The target was UPF0235 protein F2922_05385 from Actinomycetes bacterium.

Target sequence: MRLAIRVKPGASRTEVGGLVGEEIAVAITAQAHDGEANMAAIAALAKALGIGKTRIRIVKGATFRSKVVEISLDPGARSEVMKKIWAMRTIPSHK

Starting nanobody, numbered sequentially along the chain: DVQLVESGGGLVQAGGSLRLSCAASGFTLSNADMYWGRQAPGKGREWVSDIRRRGGKTYYASSVKGRFTISRDNAKNTLYLQMNNLKPEDTALYYCVKDKNPEVFSFEEVWGQGTQVTVSS

Every structure and binding outcome below came from prediction, and none was measured.

## Variant 1

Binder Asp50 to Ile replaced a CDR2 residue that formed a salt bridge with target Arg78. Computed binding went down sharply from the starting design, which remained the incumbent. The variant could not be placed reliably on the target. Isoleucine cannot pair with arginine, so the missing salt bridge was the likely cause.

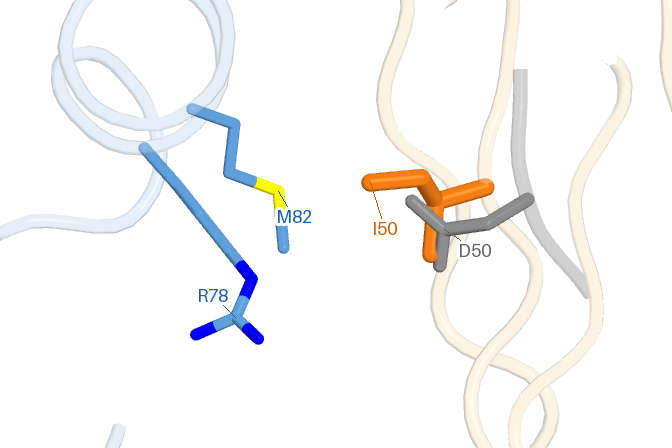
Binder Asp50 to Ile, with the old side chain gray, the new one orange, and target Arg78 and Met82 blue. These views use one predicted model apiece and draw its polar contacts as dashes; the description keeps to bonds found in a majority of the models.

## Variant 2

The binder took Asp50 to Trp, Tyr59 to Gly and Phe107 to Ile. Asp50 and Tyr59 had both engaged target Arg78. Phe107, in CDR3, had lain against target Leu19, Glu22, Ile24, Ile85 and Arg89, with a backbone hydrogen bond to Glu22.

Computed binding fell far below the incumbent's, and no dependable pose emerged. Losing Asp50 may have been enough, so the cost of the other mutations stayed unknown.

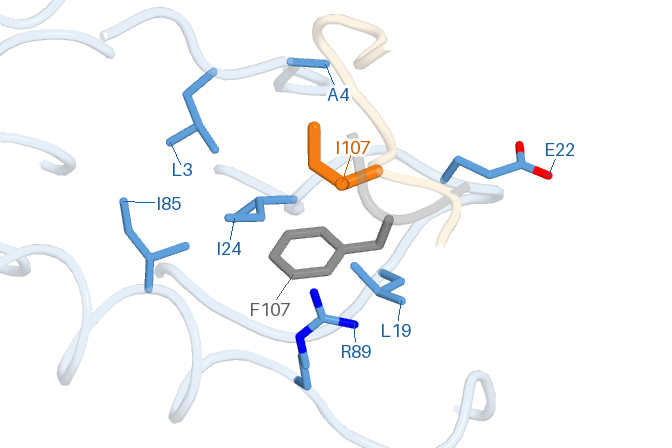
Binder Phe107 to Ile, laid onto the earlier pose, with target Leu19, Glu22, Ile24, Ile85 and Arg89.

## Variant 3

Binder Glu108 to Phe changed a CDR3 residue that rested against the similarly charged target Glu22. Computed binding went up, and the variant became the incumbent.

Phe108 lay against target Trp86 and Arg89. Relief of charge repulsion and the new aromatic packing probably outweighed the losses elsewhere, which included the salt bridge from binder Glu109 to target Arg89.

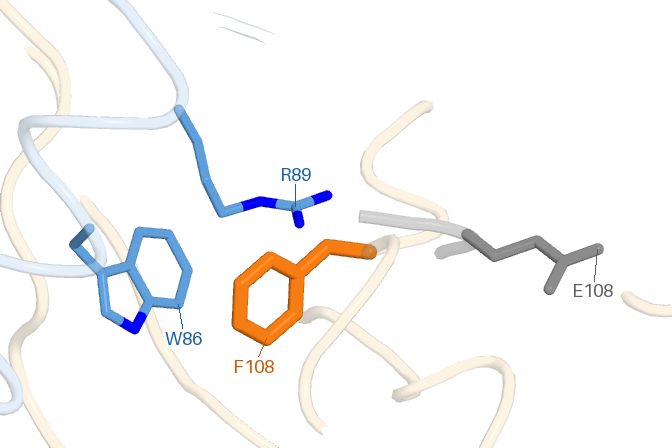
Binder Glu108 to Phe beside target Trp86 and Arg89, with the old binder laid onto the new pose.

## Variant 4

Binder Tyr35 to His, Asp50 to Gly and Phe105 to Tyr spanned all three CDRs. Tyr35 had touched target Trp86, and Asp50 had paired with target Arg78. Phe105 had contacted target Met82 and Ile85 while hydrogen bonding to the backbone of Arg2.

Computed binding went down steeply. No trustworthy pose was available to explain it, though the result again fitted a need for Asp50.

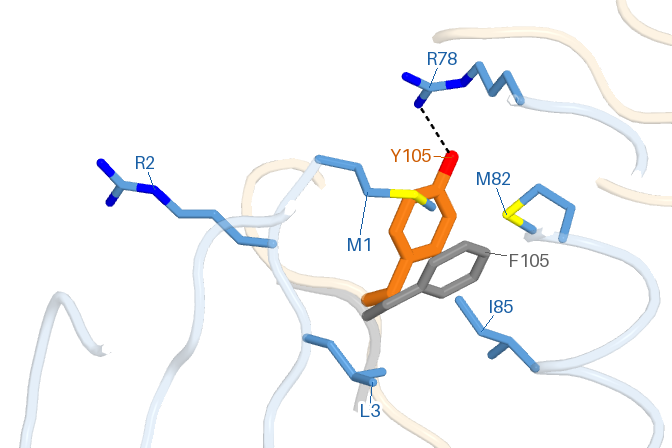
Binder Phe105 to Tyr among target Met1, Arg2, Leu3, Arg78, Met82 and Ile85.

## Variant 5

This variant combined binder Arg52 to Gln, Asp99 to Asn and Phe108 to Asn. Arg52 had held its positive charge near target Arg78, Asp99 had no lasting contact, and Phe108 had leaned on target Trp86 and Arg89. Computed binding rose, and all three mutations were carried forward.

Gln52 only grazed target Arg78, Asn99 still had no partner, and Asn108 met target Glu22. Binder Phe107 regained its backbone bond to Glu22 and its contact with target Ile24. Neutral residues at 52 and 108 plausibly suited their charged neighbours, but no mutation was isolated.

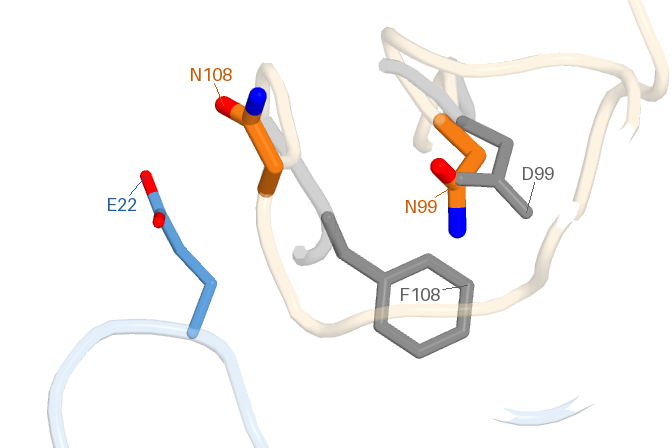
Binder Phe108 to Asn and Asp99 to Asn with target Glu22, the old binder laid onto the new pose.

## Variant 6

Binder Asn31 to Asp altered a CDR1 residue with no persistent target contact. Computed binding was essentially unchanged, and the incumbent stayed. Asp31 found no partner either, so the added charge probably lay too far away to matter.

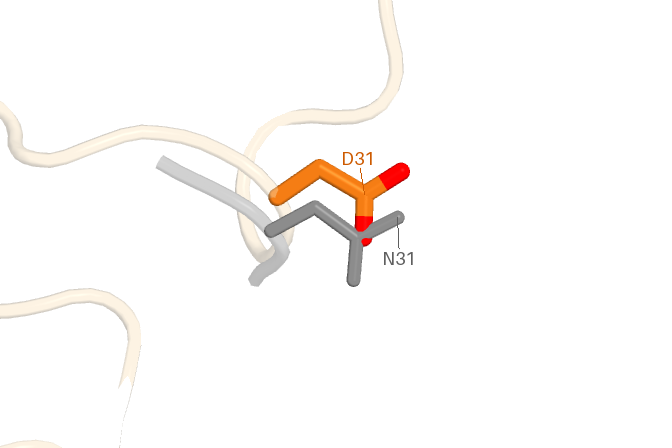
Binder Asn31 to Asp, with no target residue close enough to draw.

## Variant 7

Binder Phe107 to Leu removed the ring that sat among target Leu19, Glu22, Ile24, Ile85 and Arg89. Computed binding went down. Leu107 kept only the Arg89 contact and lost the backbone bond to Glu22. Although still hydrophobic, leucine seemed too small to span this patch between the target's strands and helix.

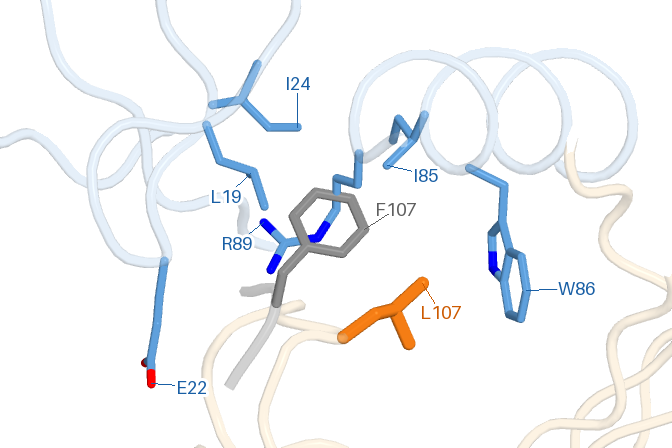
Binder Phe107 to Leu with target Leu19, Glu22, Ile24, Ile85, Trp86 and Arg89.

## Variant 8

Binder Asp50 to Trp, Val97 to Trp and Asn108 to Thr replaced residues that contacted target Arg78, Trp86 and Glu22, respectively. A large drop in computed binding followed, and the binder's placement became uncertain. Removal of the Asp50 salt bridge was the simplest explanation, though two bulky tryptophans may also have crowded the interface.

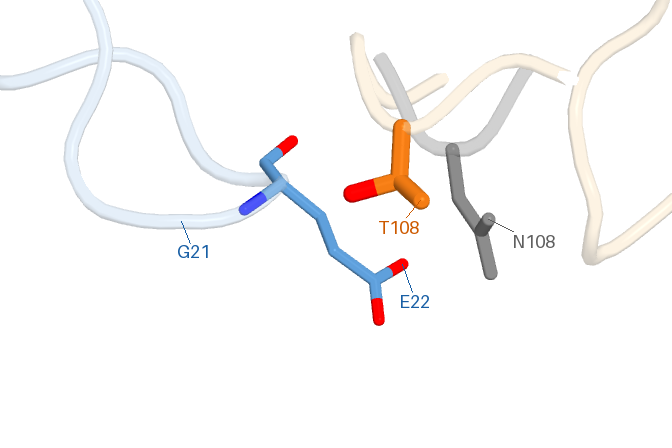
Binder Asn108 to Thr beside target Gly21 and Glu22.

## Variant 9

Binder Phe105 to Trp enlarged a CDR3 residue that touched target Leu3 and Ile85 and made backbone hydrogen bonds with Arg2 and Ala4. Computed binding held about level, and the mutation was not kept. Trp105 preserved those contacts and also reached target Trp86. The site apparently had room for a larger ring but gained little from it.

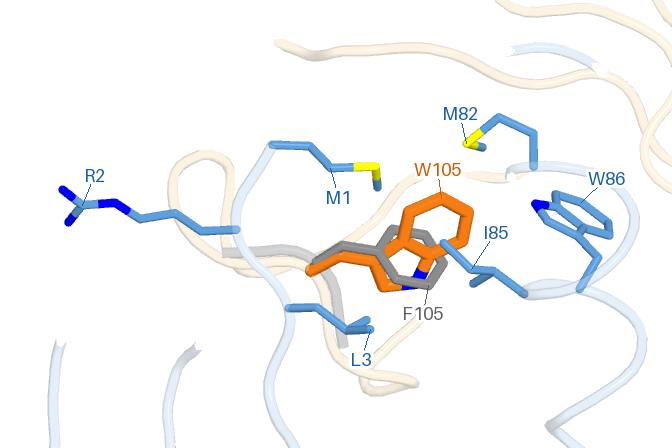
Binder Phe105 to Trp with target Arg2, Leu3, Met82, Ile85 and Trp86.

## Variant 10

The binder's CDR3 received Phe105 to Ile, Asn108 to His and Glu109 to Asp. Phe105 had sat against target Leu3 and Ile85, Asn108 against target Glu22, and Glu109 had formed a salt bridge with target Arg89. Computed binding went down.

Ile105 kept the backbone bonds and added target Met1 and Met82, His108 hydrogen bonded to Glu22, and Asp109 retained the salt bridge. These contacts did not explain the decline.

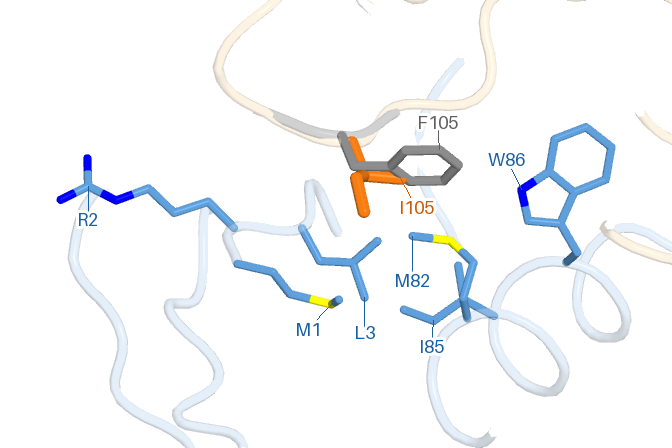
Binder Phe105 to Ile among target Met1, Leu3, Met82 and Ile85.

## Variant 11

The binder mutations were Asp50 to Gln, Val97 to Leu and Glu109 to Arg. The two acids had paired with target Arg78 and Arg89, and Val97 had touched target Trp86.

Computed binding dropped a long way, leaving no credible pose. Glutamine lacks the charge of Asp50, and Arg109 might have repelled target Arg89, so poorer charge matching was a likely cause.

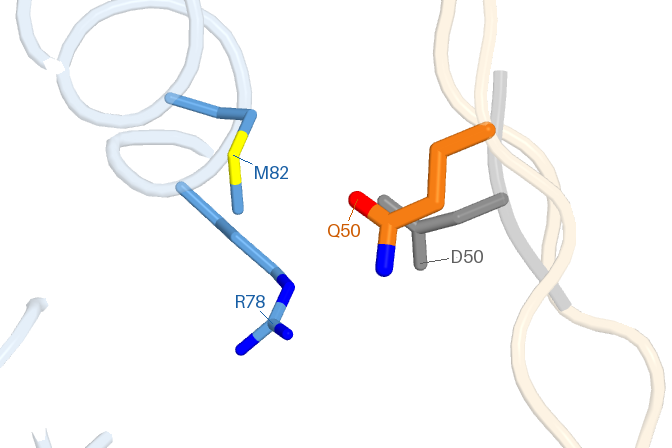
Binder Asp50 to Gln near target Arg78 and Met82.

## Variant 12

Binder Gln52 to Asp, Glu103 to Tyr and Ser106 to Tyr came together. Gln52 and Glu103 had only brushed target Arg78 and Arg2, respectively, while Ser106 had rested on target Glu22. Computed binding fell.

Asp52 formed no steady pair with Arg78, Tyr103 stayed marginal, and Tyr106 spread over target Ala4, Glu22 and Glu23. The contacts did not reveal which mutation was responsible.

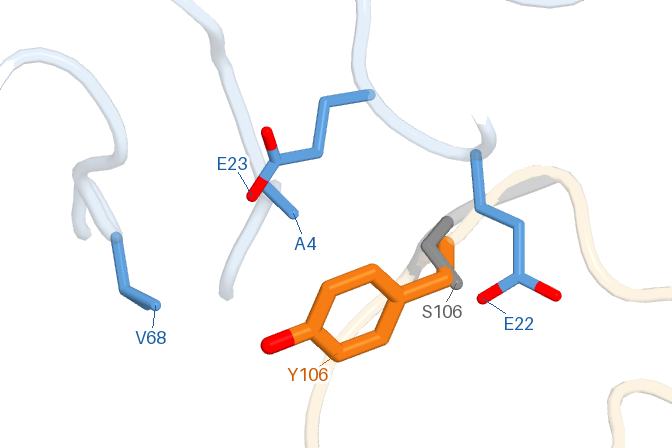
Binder Ser106 to Tyr with target Ala4, Glu22, Glu23 and Val68.

## Variant 13

Binder Gly55 to Ser changed a CDR2 residue with no persistent target contact. Computed binding went up, making this variant the incumbent. Ser55 made no steady contact either, so the gain had no direct explanation. Serine is less flexible than glycine and may have steadied the loop, but this was conjecture.

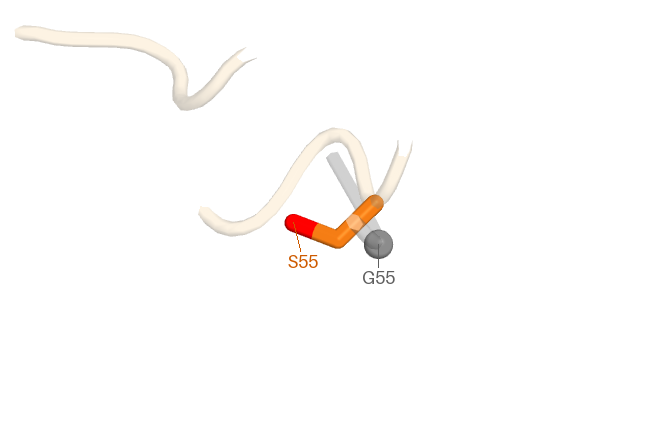
Binder Gly55 to Ser, with no target residue close enough to draw.

## Variant 14

The binder took Lys57 to Thr, Phe105 to Leu and Glu109 to Leu. Lys57, in CDR2, had no regular partner, Phe105 had touched target Leu3 and Ile85, and Glu109 had paired with target Arg89. Against the new incumbent, computed binding went down.

Thr57 remained unengaged. Leu105 kept its backbone bonds but traded target Ile85 for Met82, and Leu109 scarcely reached Arg89. The lost ring or the lost salt bridge could each have contributed.

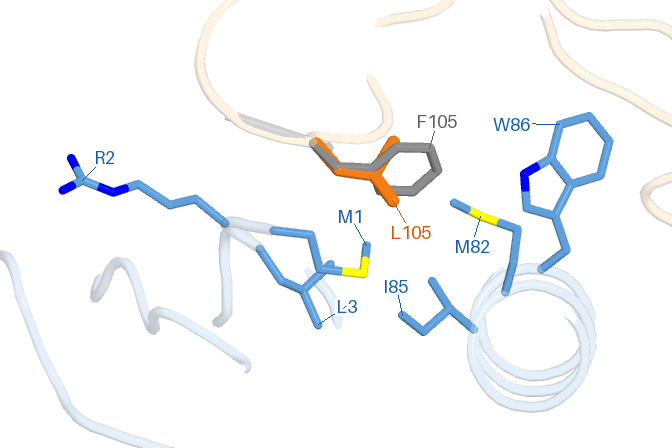
Binder Phe105 to Leu beside target Arg2, Leu3, Met82 and Ile85.

## Variant 15

Binder Val104 to Trp enlarged a CDR3 residue that lay on the target's strands at Arg2, Leu3, Ala4 and Val68. Computed binding declined. Trp104 reached target Lys60 but lost Leu3, suggesting that compact valine fitted this surface more closely than a broad ring did.

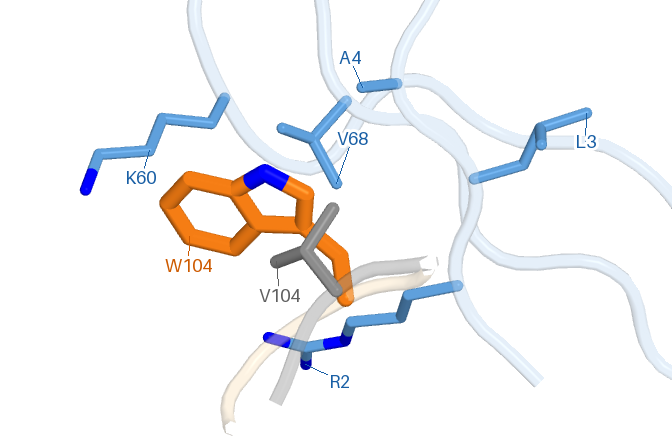
Binder Val104 to Trp with target Arg2, Leu3, Ala4, Lys60 and Val68.

## Variant 16

Binder Gln52 to Ala, Asn99 to Asp and Glu109 to Phe were combined. Gln52 had skimmed target Arg78, Asn99 had no stable contact, and Glu109 had bridged to target Arg89. Computed binding stayed about the same, and the incumbent was retained.

Ala52 and Asp99 made no steady contacts, while Phe109 and binder Phe107 both met target Trp86. The salt bridge thus appeared replaceable, perhaps because aromatic packing compensated.

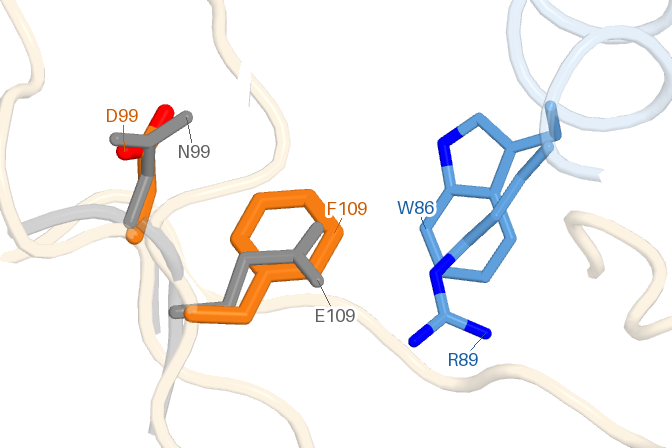
Binder Glu109 to Phe and Asn99 to Asp with target Trp86 and Arg89.

## Variant 17

This variant carried binder Tyr35 to Leu, Val104 to Thr and Phe107 to Asn. Tyr35 had touched target Trp86, Val104 the target strands around Leu3, and Phe107 the target patch including Leu19, Ile24 and Ile85. Computed binding went down by a wide margin.

The binder shifted, and all three new residues made only glancing contacts. Less hydrophobic packing probably loosened the fit, consistent with the earlier cost of replacing Phe107 alone.

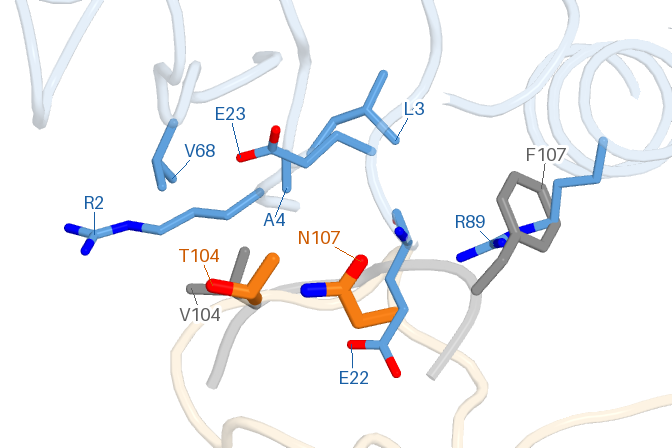
Binder Phe107 to Asn and Val104 to Thr with target Leu3, Ala4, Glu22, Val68 and Arg89.

## Variant 18

The binder received Gln52 to Tyr, Glu103 to Trp and Asn108 to His. The first two had lightly touched target Arg78 and Arg2, and Asn108 had rested on target Glu22. Computed binding went down.

Tyr52 lay against Arg78 and hydrogen bonded to it, Trp103 hardly met Arg2, and His108 stayed on Glu22. Nothing in these contacts accounted for the drop.

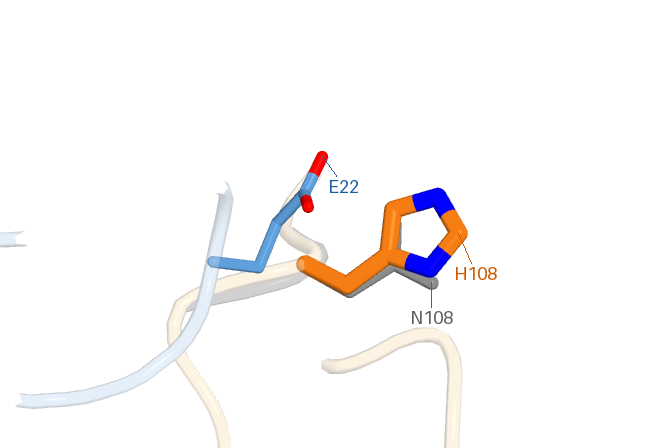
Binder Asn108 to His beside target Glu22.

## The final design and what the predictions favored

Variant 13 was the overall best, carrying binder Arg52 to Gln, Gly55 to Ser, Asp99 to Asn and Glu108 to Asn. Its computed binding was far above the starting design's, and its interface was predicted with moderate confidence.

Final sequence: DVQLVESGGGLVQAGGSLRLSCAASGFTLSNADMYWGRQAPGKGREWVSDIQRRSGKTYYASSVKGRFTISRDNAKNTLYLQMNNLKPEDTALYYCVKNKNPEVFSFNEVWGQGTQVTVSS

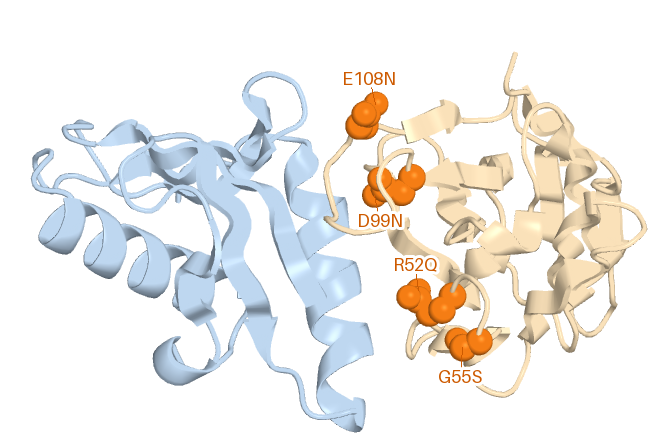
The final complex, with the target pale blue, the binder pale orange, and side chains that differ from the start as orange spheres.

Along the target helix, the predictions favored binder Asp50 opposite target Arg78. Every variant lacking it lost a reliable pose, although only isoleucine was tested alone. Binder Tyr35, Trp47, Val97 and Trp111 surrounded target Trp86, but their separate contributions were not established. Binder Glu109 paired with target Arg89, with phenylalanine tolerated in one combination.

In the binder's CDR3, the predictions favored compact Val104, an aromatic residue at 105 with its backbone bonded to target Arg2 and Ala4, and Phe107 against target Leu19, Ile24 and Ile85. At the binder's periphery, they favored Ser55 and, less certainly, neutral amides at 52 and 108. The things to avoid were removing Asp50, shrinking Phe107, putting a bulky ring at 104 and, probably, placing like charges beside target Arg78 or Glu22.